A phenylalanine on a target loop sits among the hydrophobic side chains that form this binding site. The target is a GntR family transcriptional regulator from Bacillota, and the binder is a nanobody. All structures and effects on binding are computed, and none has been checked by experiment.

Target sequence: MLFIDYHSRVPIYEQIKEQVIMLINTGVFKPGDRLPSIRNLSNELNINVNTIKRAFSELEHDGITFSAQGRGVFVSENPIGNKKVKSSALEGAKSILSSCKAKGVSKDEVVSLIDDIYSEDNSND

Starting binder: QLQLVESGGGLVQAGGSMRLSCAASRNDEIAAWGWHRQAPGKQRELVAKIVMGFTDYADSVKGRFTISRDNTKNTVYLQMNSLKVEDTAVYYCAATDSLTGRTYWGQGTQVTVSS

A model of the two together, with the target as the first chain:
Amino acid sequence: MLFIDYHSRVPIYEQIKEQVIMLINTGVFKPGDRLPSIRNLSNELNINVNTIKRAFSELEHDGITFSAQGRGVFVSENPIGNKKVKSSALEGAKSILSSCKAKGVSKDEVVSLIDDIYSEDNSND
Amino acid sequence: QLQLVESGGGLVQAGGSMRLSCAASRNDEIAAWGWHRQAPGKQRELVAKIVMGFTDYADSVKGRFTISRDNTKNTVYLQMNSLKVEDTAVYYCAATDSLTGRTYWGQGTQVTVSS
Repeated sequence: MLFIDYHSRVPIYEQIKEQVIMLINTGVFKPGDRLPSIRNLSNELNINVNTIKRAFSELEHDGITFSAQGRGVFVSENPIGNKKVKSSALEGAKSILSSCKAKGVSKDEVVSLIDDIYSEDNSND
Repeated sequence: QLQLVESGGGLVQAGGSMRLSCAASRNDEIAAWGWHRQAPGKQRELVAKIVMGFTDYADSVKGRFTISRDNTKNTVYLQMNSLKVEDTAVYYCAATDSLTGRTYWGQGTQVTVSS
């Protein structure tokens, strides 16, 4: 089940969104897969229904999920390719990397870190 | 980090039943559980998964296999009924961390179905 960190400064609805997007990026959550109902997820996580509603509404607005009348909420066919989601992610990364640069982290150190992060998706090593 | 330990594999006759277990180490929240299998000379294939409380199965095992979970023990099970020779494979447990999205794999357990 999803993990909610109540000590984080990240709002709970954003934590839910980030974890759904992450499960999609890993391929665990595939296009066409069904999300839990808002009520079921609220009961499983013990989280206010309105918080779940906000998370799901934002996922749909961003094109990550879609609703099929009478059938529920599903992962979109190309959720990761959404320009808005990619742009927001890149802006966040830029902010963090600017801080690293200001603290004296070299470009080579950042590139080495990037290589490490992206090589972790290669499970055949 | 997350460690996975499979148990319950072995030799079984066709038509028989077997239950696999996979225990996860403490302190990790797991967003998804999966059982995969790899027969000799074939690619690893998904058998069963639990993602955010929904179960799903490969067509080849639907109605015969059941994935289930014990929340109190961080343990997932695969109940395999009406086993066939073509179910012979190494079975791998997989778990996906809810914070990092990293998938962890067990070392696998051999299931051999004899006719």

Numbering is sequential along each chain and follows no antibody scheme. The phenylalanine is target F29, and binder M52 in CDR2 rests against it and against target L2, V20, L23, P36 and L41. CDR1 meets the target's N-terminus, while CDR3 reaches target F3 and V28. Each trial mutates the template, meaning the best design so far, and is compared with it.

## Trial 1: D97E and S98I

In CDR3, binder D97 grazes target M22, and S98 lies loosely against target M1, L2, F3, Q19 and M22. Together, D97E and S98I are predicted to be deleterious, so the starting design remains the template. The variant cannot be placed reliably on the target. Both side chains grow, which may crowd the loop, but their effects cannot be separated.

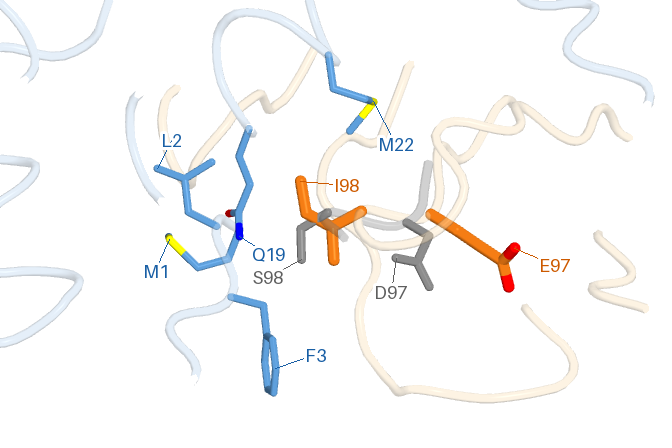
Binder D97E and S98I beside target M1, L2, F3, Q19 and M22, with old side chains in gray, new ones in orange and target residues in blue. Here and below, any dashes link polar atoms that lie close in one sampled model; the discussion ignores those that don't recur across predictions.

## Trial 2: I30G and T103V

I30G alters a CDR1 residue that makes a backbone-to-backbone hydrogen bond with target M1, and T103V alters a CDR3 residue that skims target V28. The pair is predicted to be strongly deleterious and is dropped. No dependable binding mode emerges. Glycine could loosen the backbone that pairs with M1, although T103V may also contribute.

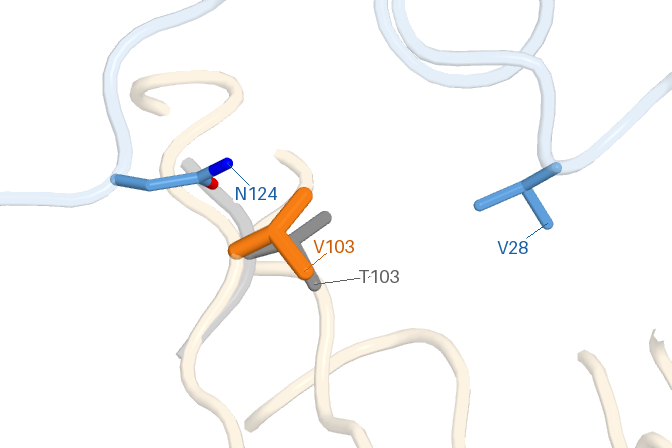
Binder T103V with target V28 and N124.

## Trial 3: D97S

D97S removes a negative charge from CDR3, at a position only lightly in contact with target M22. The mutation is predicted to be neutral, and the template stays. S97 keeps the light contact. Elsewhere, binder F54 trades target R34 for N40, binder R69 gains a salt bridge to target E44, and binder S98 meets target F3, while binder A31 leaves target L23. These changes may roughly cancel.

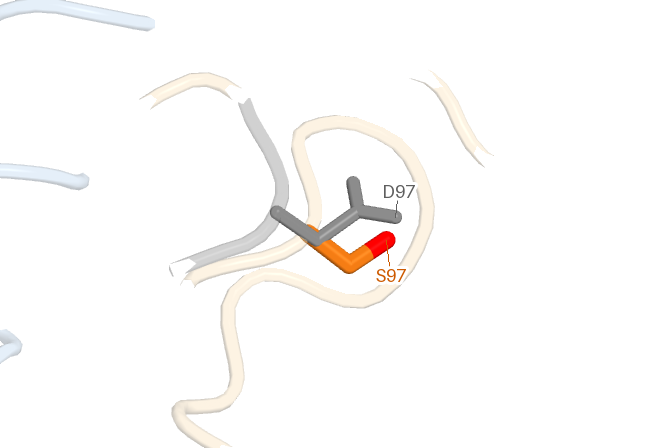
Binder D97S, with no target residue near enough to be drawn.

## Trial 4: E29K and K49E

E29K and K49E each reverse a charge. Binder E29 in CDR1 leans on target F3, and K49 in CDR2 forms a salt bridge with target D33. The predicted effect is strongly deleterious, and neither mutation is kept. The model finds no trustworthy placement. Repulsion between E49 and target D33 is a plausible cause, but this trial does not isolate it.

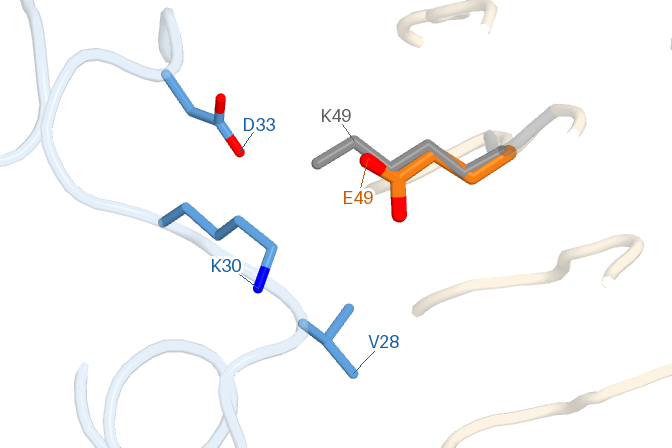
Binder K49E, with the variant overlaid on the earlier design's pose, near target V28, K30 and D33.

## Trial 5: T100L

T100L replaces a small polar CDR3 residue that brushes target M22. It is predicted to be beneficial, and the variant becomes the template. L100 itself still only brushes M22, but binder S98 gains a hydrogen bond to the backbone of target F3, and binder F54 now contacts target D33. The benefit may be indirect, arising from how the loops settle.

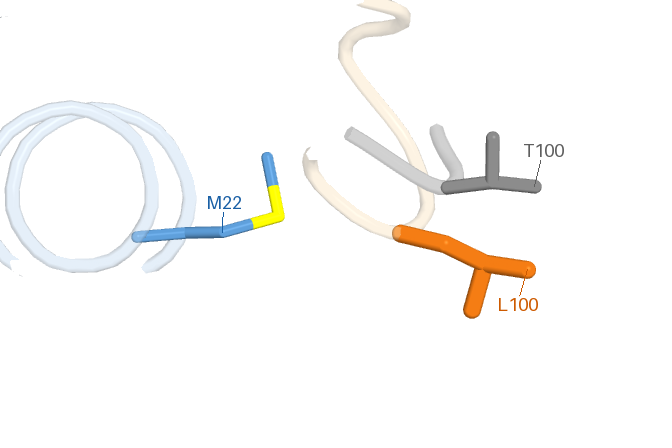
Binder T100L next to target M22.

## Trial 6: T96V

Binder T96 in CDR3 sits against target V28, and T96V exchanges its hydroxyl for a methyl group. This small change is predicted to be strongly deleterious and is discarded. The complex can no longer be modeled with confidence. Since valine closely matches threonine in shape, the hydroxyl probably matters.

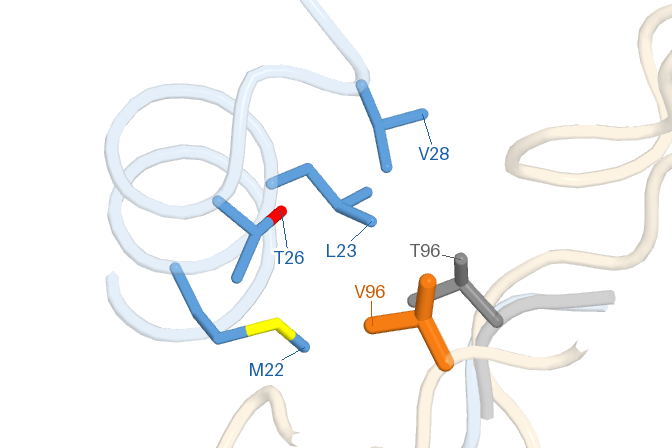
Binder T96V among target M22, L23, T26 and V28.

## Trial 7: F54Y and S98Y

F54Y and S98Y introduce tyrosines into CDR2 and CDR3. Binder F54 lies against target D33 and R34, while S98 touches target L2 and hydrogen bonds to the F3 backbone. The combination is predicted to be deleterious, leaving the template unchanged. Y54 keeps the same partners, Y98 rests on target F3 and Q19, and binder I30 loses its bond to target M1. Bulk at 98 may disturb the target's N-terminus, though F54Y cannot be excluded as a cause.

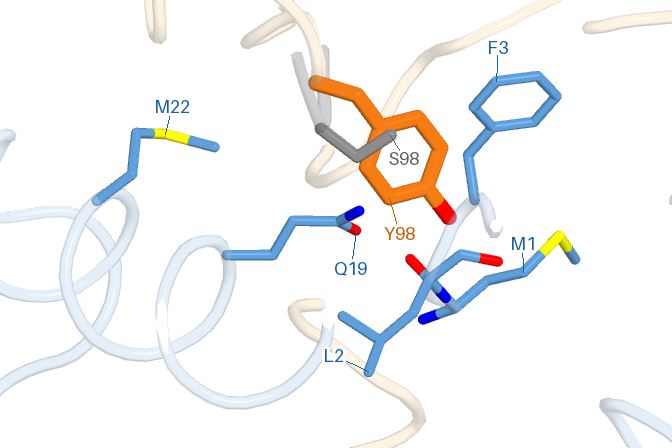
Binder S98Y with target M1, L2, F3, Q19 and M22.

## Trial 8: D97S with L100 present

D97S is now made in the template carrying L100, where binder D97 still grazes target M22. Here it is predicted to be deleterious and is not adopted. The binder shifts: its Q1 hydrogen bonds to target N124 and its A32 meets target V28, while its F54 and D56 move away from target D33 and its S98 leaves target L2. The contact at 97 is unchanged, so the cost may come from the shift.

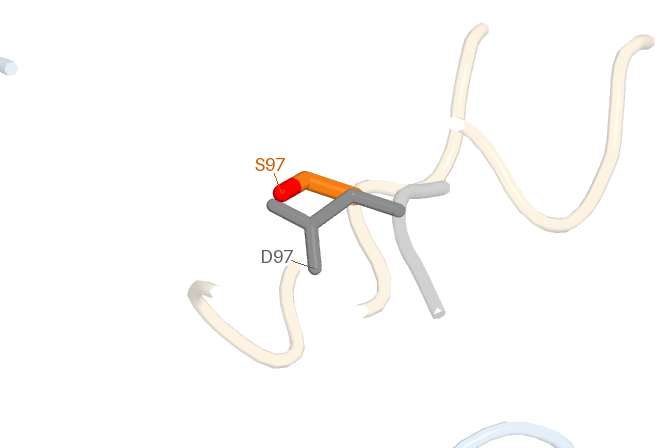
Binder D97S, with no target residue within drawing range.

## Trial 9: K49V

K49V removes the lysine that pairs with target D33 and, in this template, hydrogen bonds to the backbone of target V28. A deleterious effect is predicted, so K49 stays. The binder adopts a different pose, with V49 against target R71. Valine can make neither polar interaction, which suggests that the lysine helps hold the binder at its site.

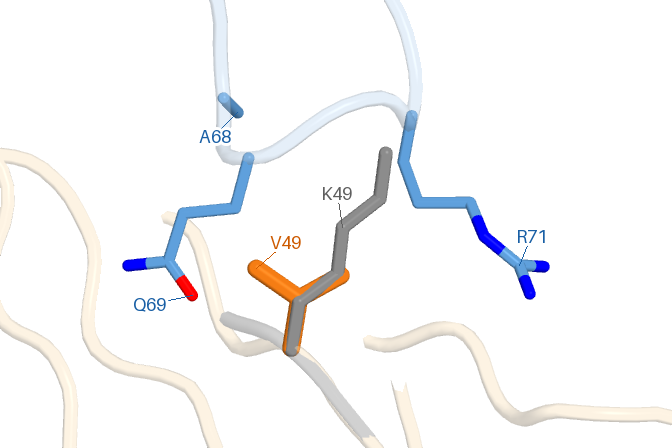
Binder K49V, with the old binder overlaid on the new pose, near target A68, Q69 and R71.

## Trial 10: M52I

M52I changes the CDR2 residue nestled among target L2, V20, L23, F29, P36 and L41. The mutation is predicted to be strongly deleterious and is set aside. No reliable pose remains. Isoleucine is also hydrophobic but branches close to the backbone, so this patch likely needs the reach and flexibility of methionine.

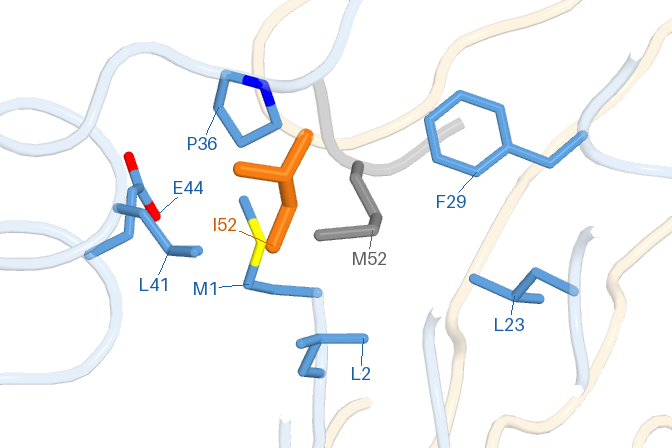
Binder M52I, with the variant overlaid on the earlier design's pose, amid target M1, L2, L23, F29, P36, L41 and E44.

## Trial 11: T103Q

Binder T103 has glancing contacts with target V28, S123 and N124. Lengthening it with T103Q is predicted to be deleterious, and threonine is retained. Q103 skims only V28, and the hydrogen bond from binder S98 moves from the backbone of target F3 to that of M1. These modest changes do not clearly explain the result.

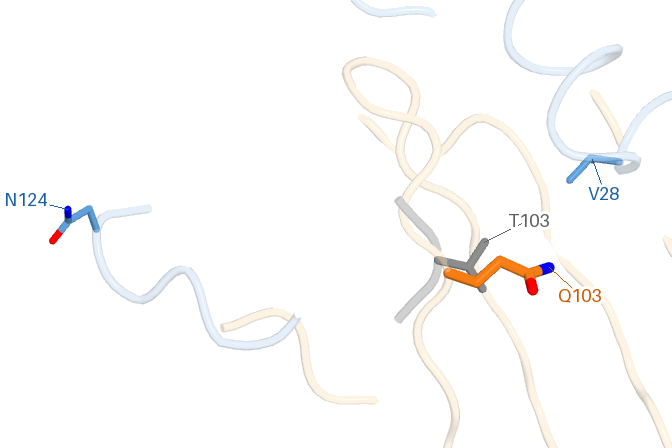
Binder T103Q beside target V28 and N124.

## Trial 12: F54M

F54M puts a flexible chain in place of the CDR2 ring that lies against target D33 and R34. The change is predicted to be beneficial and joins L100 in the template. M54 runs along target R34, L35 and P36. An aliphatic side chain may fit this loop more easily than a rigid aromatic ring.

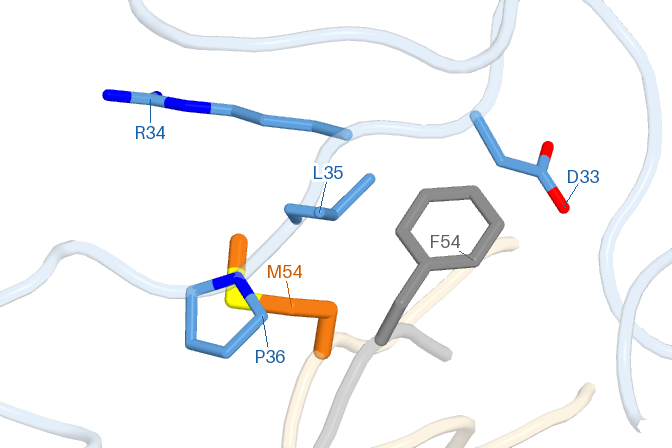
Binder F54M along target D33, R34, L35 and P36.

## Trial 13: D97S and L100T

D97S is paired with L100T, which restores the starting threonine. Both old residues make only marginal contact with target M22. The pair is predicted to be beneficial, so the template now carries M54, S97 and T100. Both new residues remain marginal, but binder S98 leaves target L2 to pack and hydrogen bond with Q19, and binder A32 meets target V28. CDR3 may sit better against the target helix. Neither mutation earns the credit alone, and the earlier D97S trials point to a dependence on context.

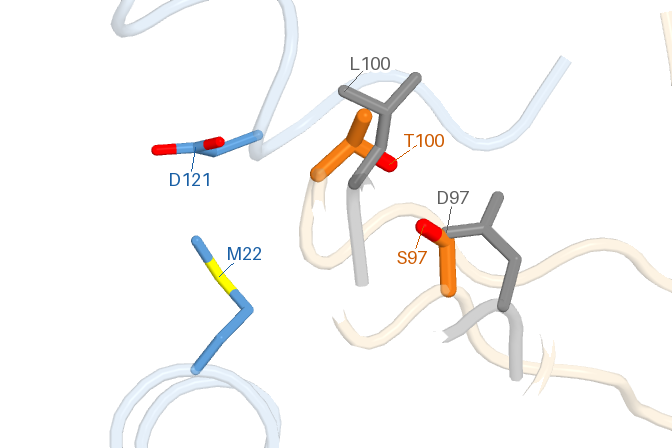
Binder D97S and L100T with target M22 and D121.

## Trial 14: G101L

G101L adds a side chain where CDR3 passes lightly over target M22 and T26. It is predicted to be strongly deleterious, and the template keeps glycine. L101 presses on M22 and the pose shifts. Binder V51 replaces A31 against target L23, binder S98 loses its packing with target Q19, and binder L99 leaves target F3. The added bulk probably pushes the loop out of position.

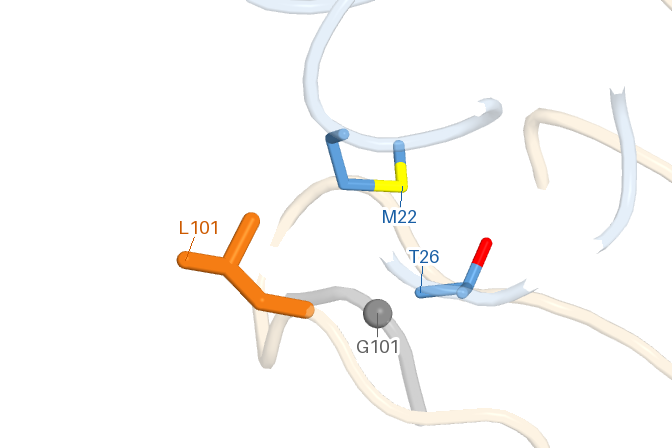
Binder G101L facing target M22 and T26.

## Trial 15: G101I

G101I places a β-branched residue at the same glycine beside target M22 and T26. The prediction is again strongly deleterious, and the mutation is rejected. I101 contacts M22, and binder R102 reaches target E120 and D121. However, the hydrogen bonds from binder I30 to target M1 and from binder S98 to target Q19 disappear, and V51 again replaces A31 at target L23. The loop seems to need the small size or backbone freedom of glycine.

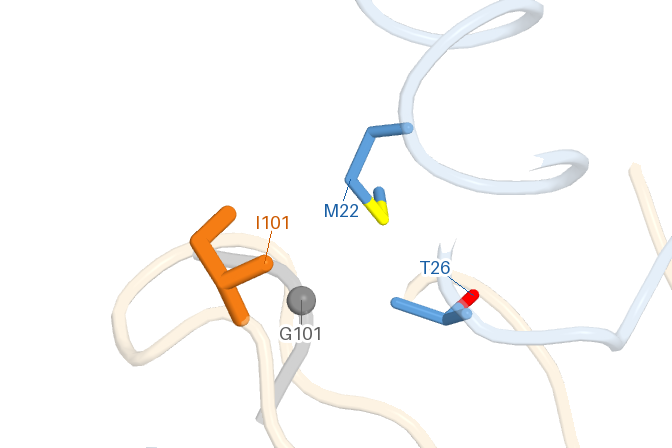
Binder G101I facing target M22 and T26.

## Trial 16: M54V

M54V shortens the binder side chain that spans target R34, L35 and P36. The effect is predicted to be neutral, and M54 stays. V54 touches only P36, suggesting that an aliphatic contact with this proline is enough.

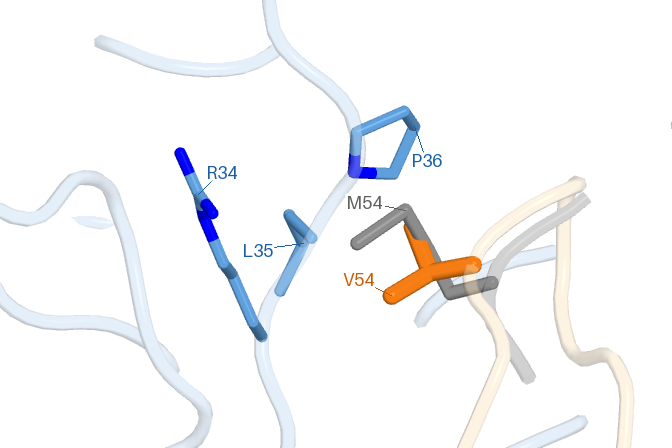
Binder M54V near target R34, L35 and P36.

## Trial 17: I30L and L99S

I30L changes the residue whose backbone pairs with target M1, and L99S removes a CDR3 leucine resting on target F3 and Q19. Together they are predicted to be neutral and are not carried forward. L30 preserves the backbone bond, while S99 merely grazes target M22. The packing of L99 appears dispensable, unless I30L offsets its loss.

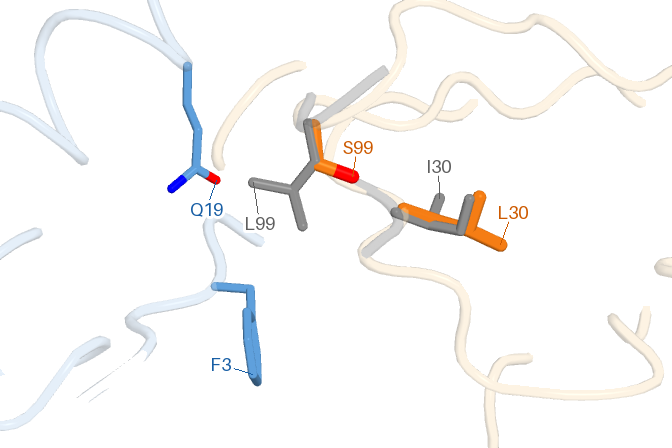
Binder I30L and L99S with target F3 and Q19.

## Trial 18: T96I

T96I enlarges the binder threonine that now contacts target T26 and V28. It is predicted to be strongly deleterious, so the template stands. I96 keeps only V28. Binder A31 gains a backbone hydrogen bond to target M1 but leaves L23, and binder S98 loses target Q19. As with valine, the missing hydroxyl is a likely cause, although T96 shows no hydrogen bond to the target.

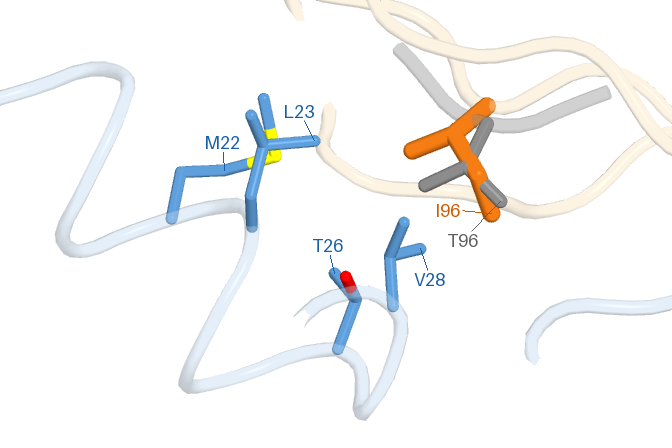
Binder T96I among target M22, L23, T26 and V28.

## The best design and what the target favors

The best design comes from trial 13. It differs from the start by F54M and D97S, has a confidently modeled interface, and is predicted to be a far better binder.

Final binder: QLQLVESGGGLVQAGGSMRLSCAASRNDEIAAWGWHRQAPGKQRELVAKIVMGMTDYADSVKGRFTISRDNTKNTVYLQMNSLKVEDTAVYYCAATSSLTGRTYWGQGTQVTVSS

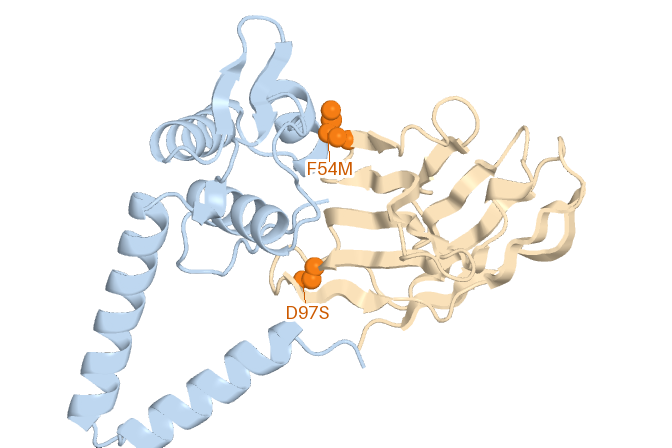
The whole final complex, with the target in pale blue, the binder in pale orange and the side chains changed by F54M and D97S as orange spheres.

In CDR2, the predictions favor methionine at binder position 52, reaching into the hydrophobic patch around target F29, and lysine at 49, pairing with target D33 and the V28 backbone. Position 54 does best with an aliphatic residue, methionine or valine, against target P36. In CDR1, either isoleucine or leucine at 30 maintains the backbone bond to target M1.

In CDR3, the models favor threonine at 96 against target T26 and V28, a small serine at 98 bonding to target Q19, and glycine at 101. Positions 97 and 100 make little direct contact and are best judged together.

The single mutations to avoid, on these predictions, are isoleucine at 52, valine at 49, valine or isoleucine at 96, bulky residues at 101 and glutamine at 103. Glycine at 30, large residues at 98 and charge reversals at 29 and 49 are also suspect, though each appears only in a double mutant.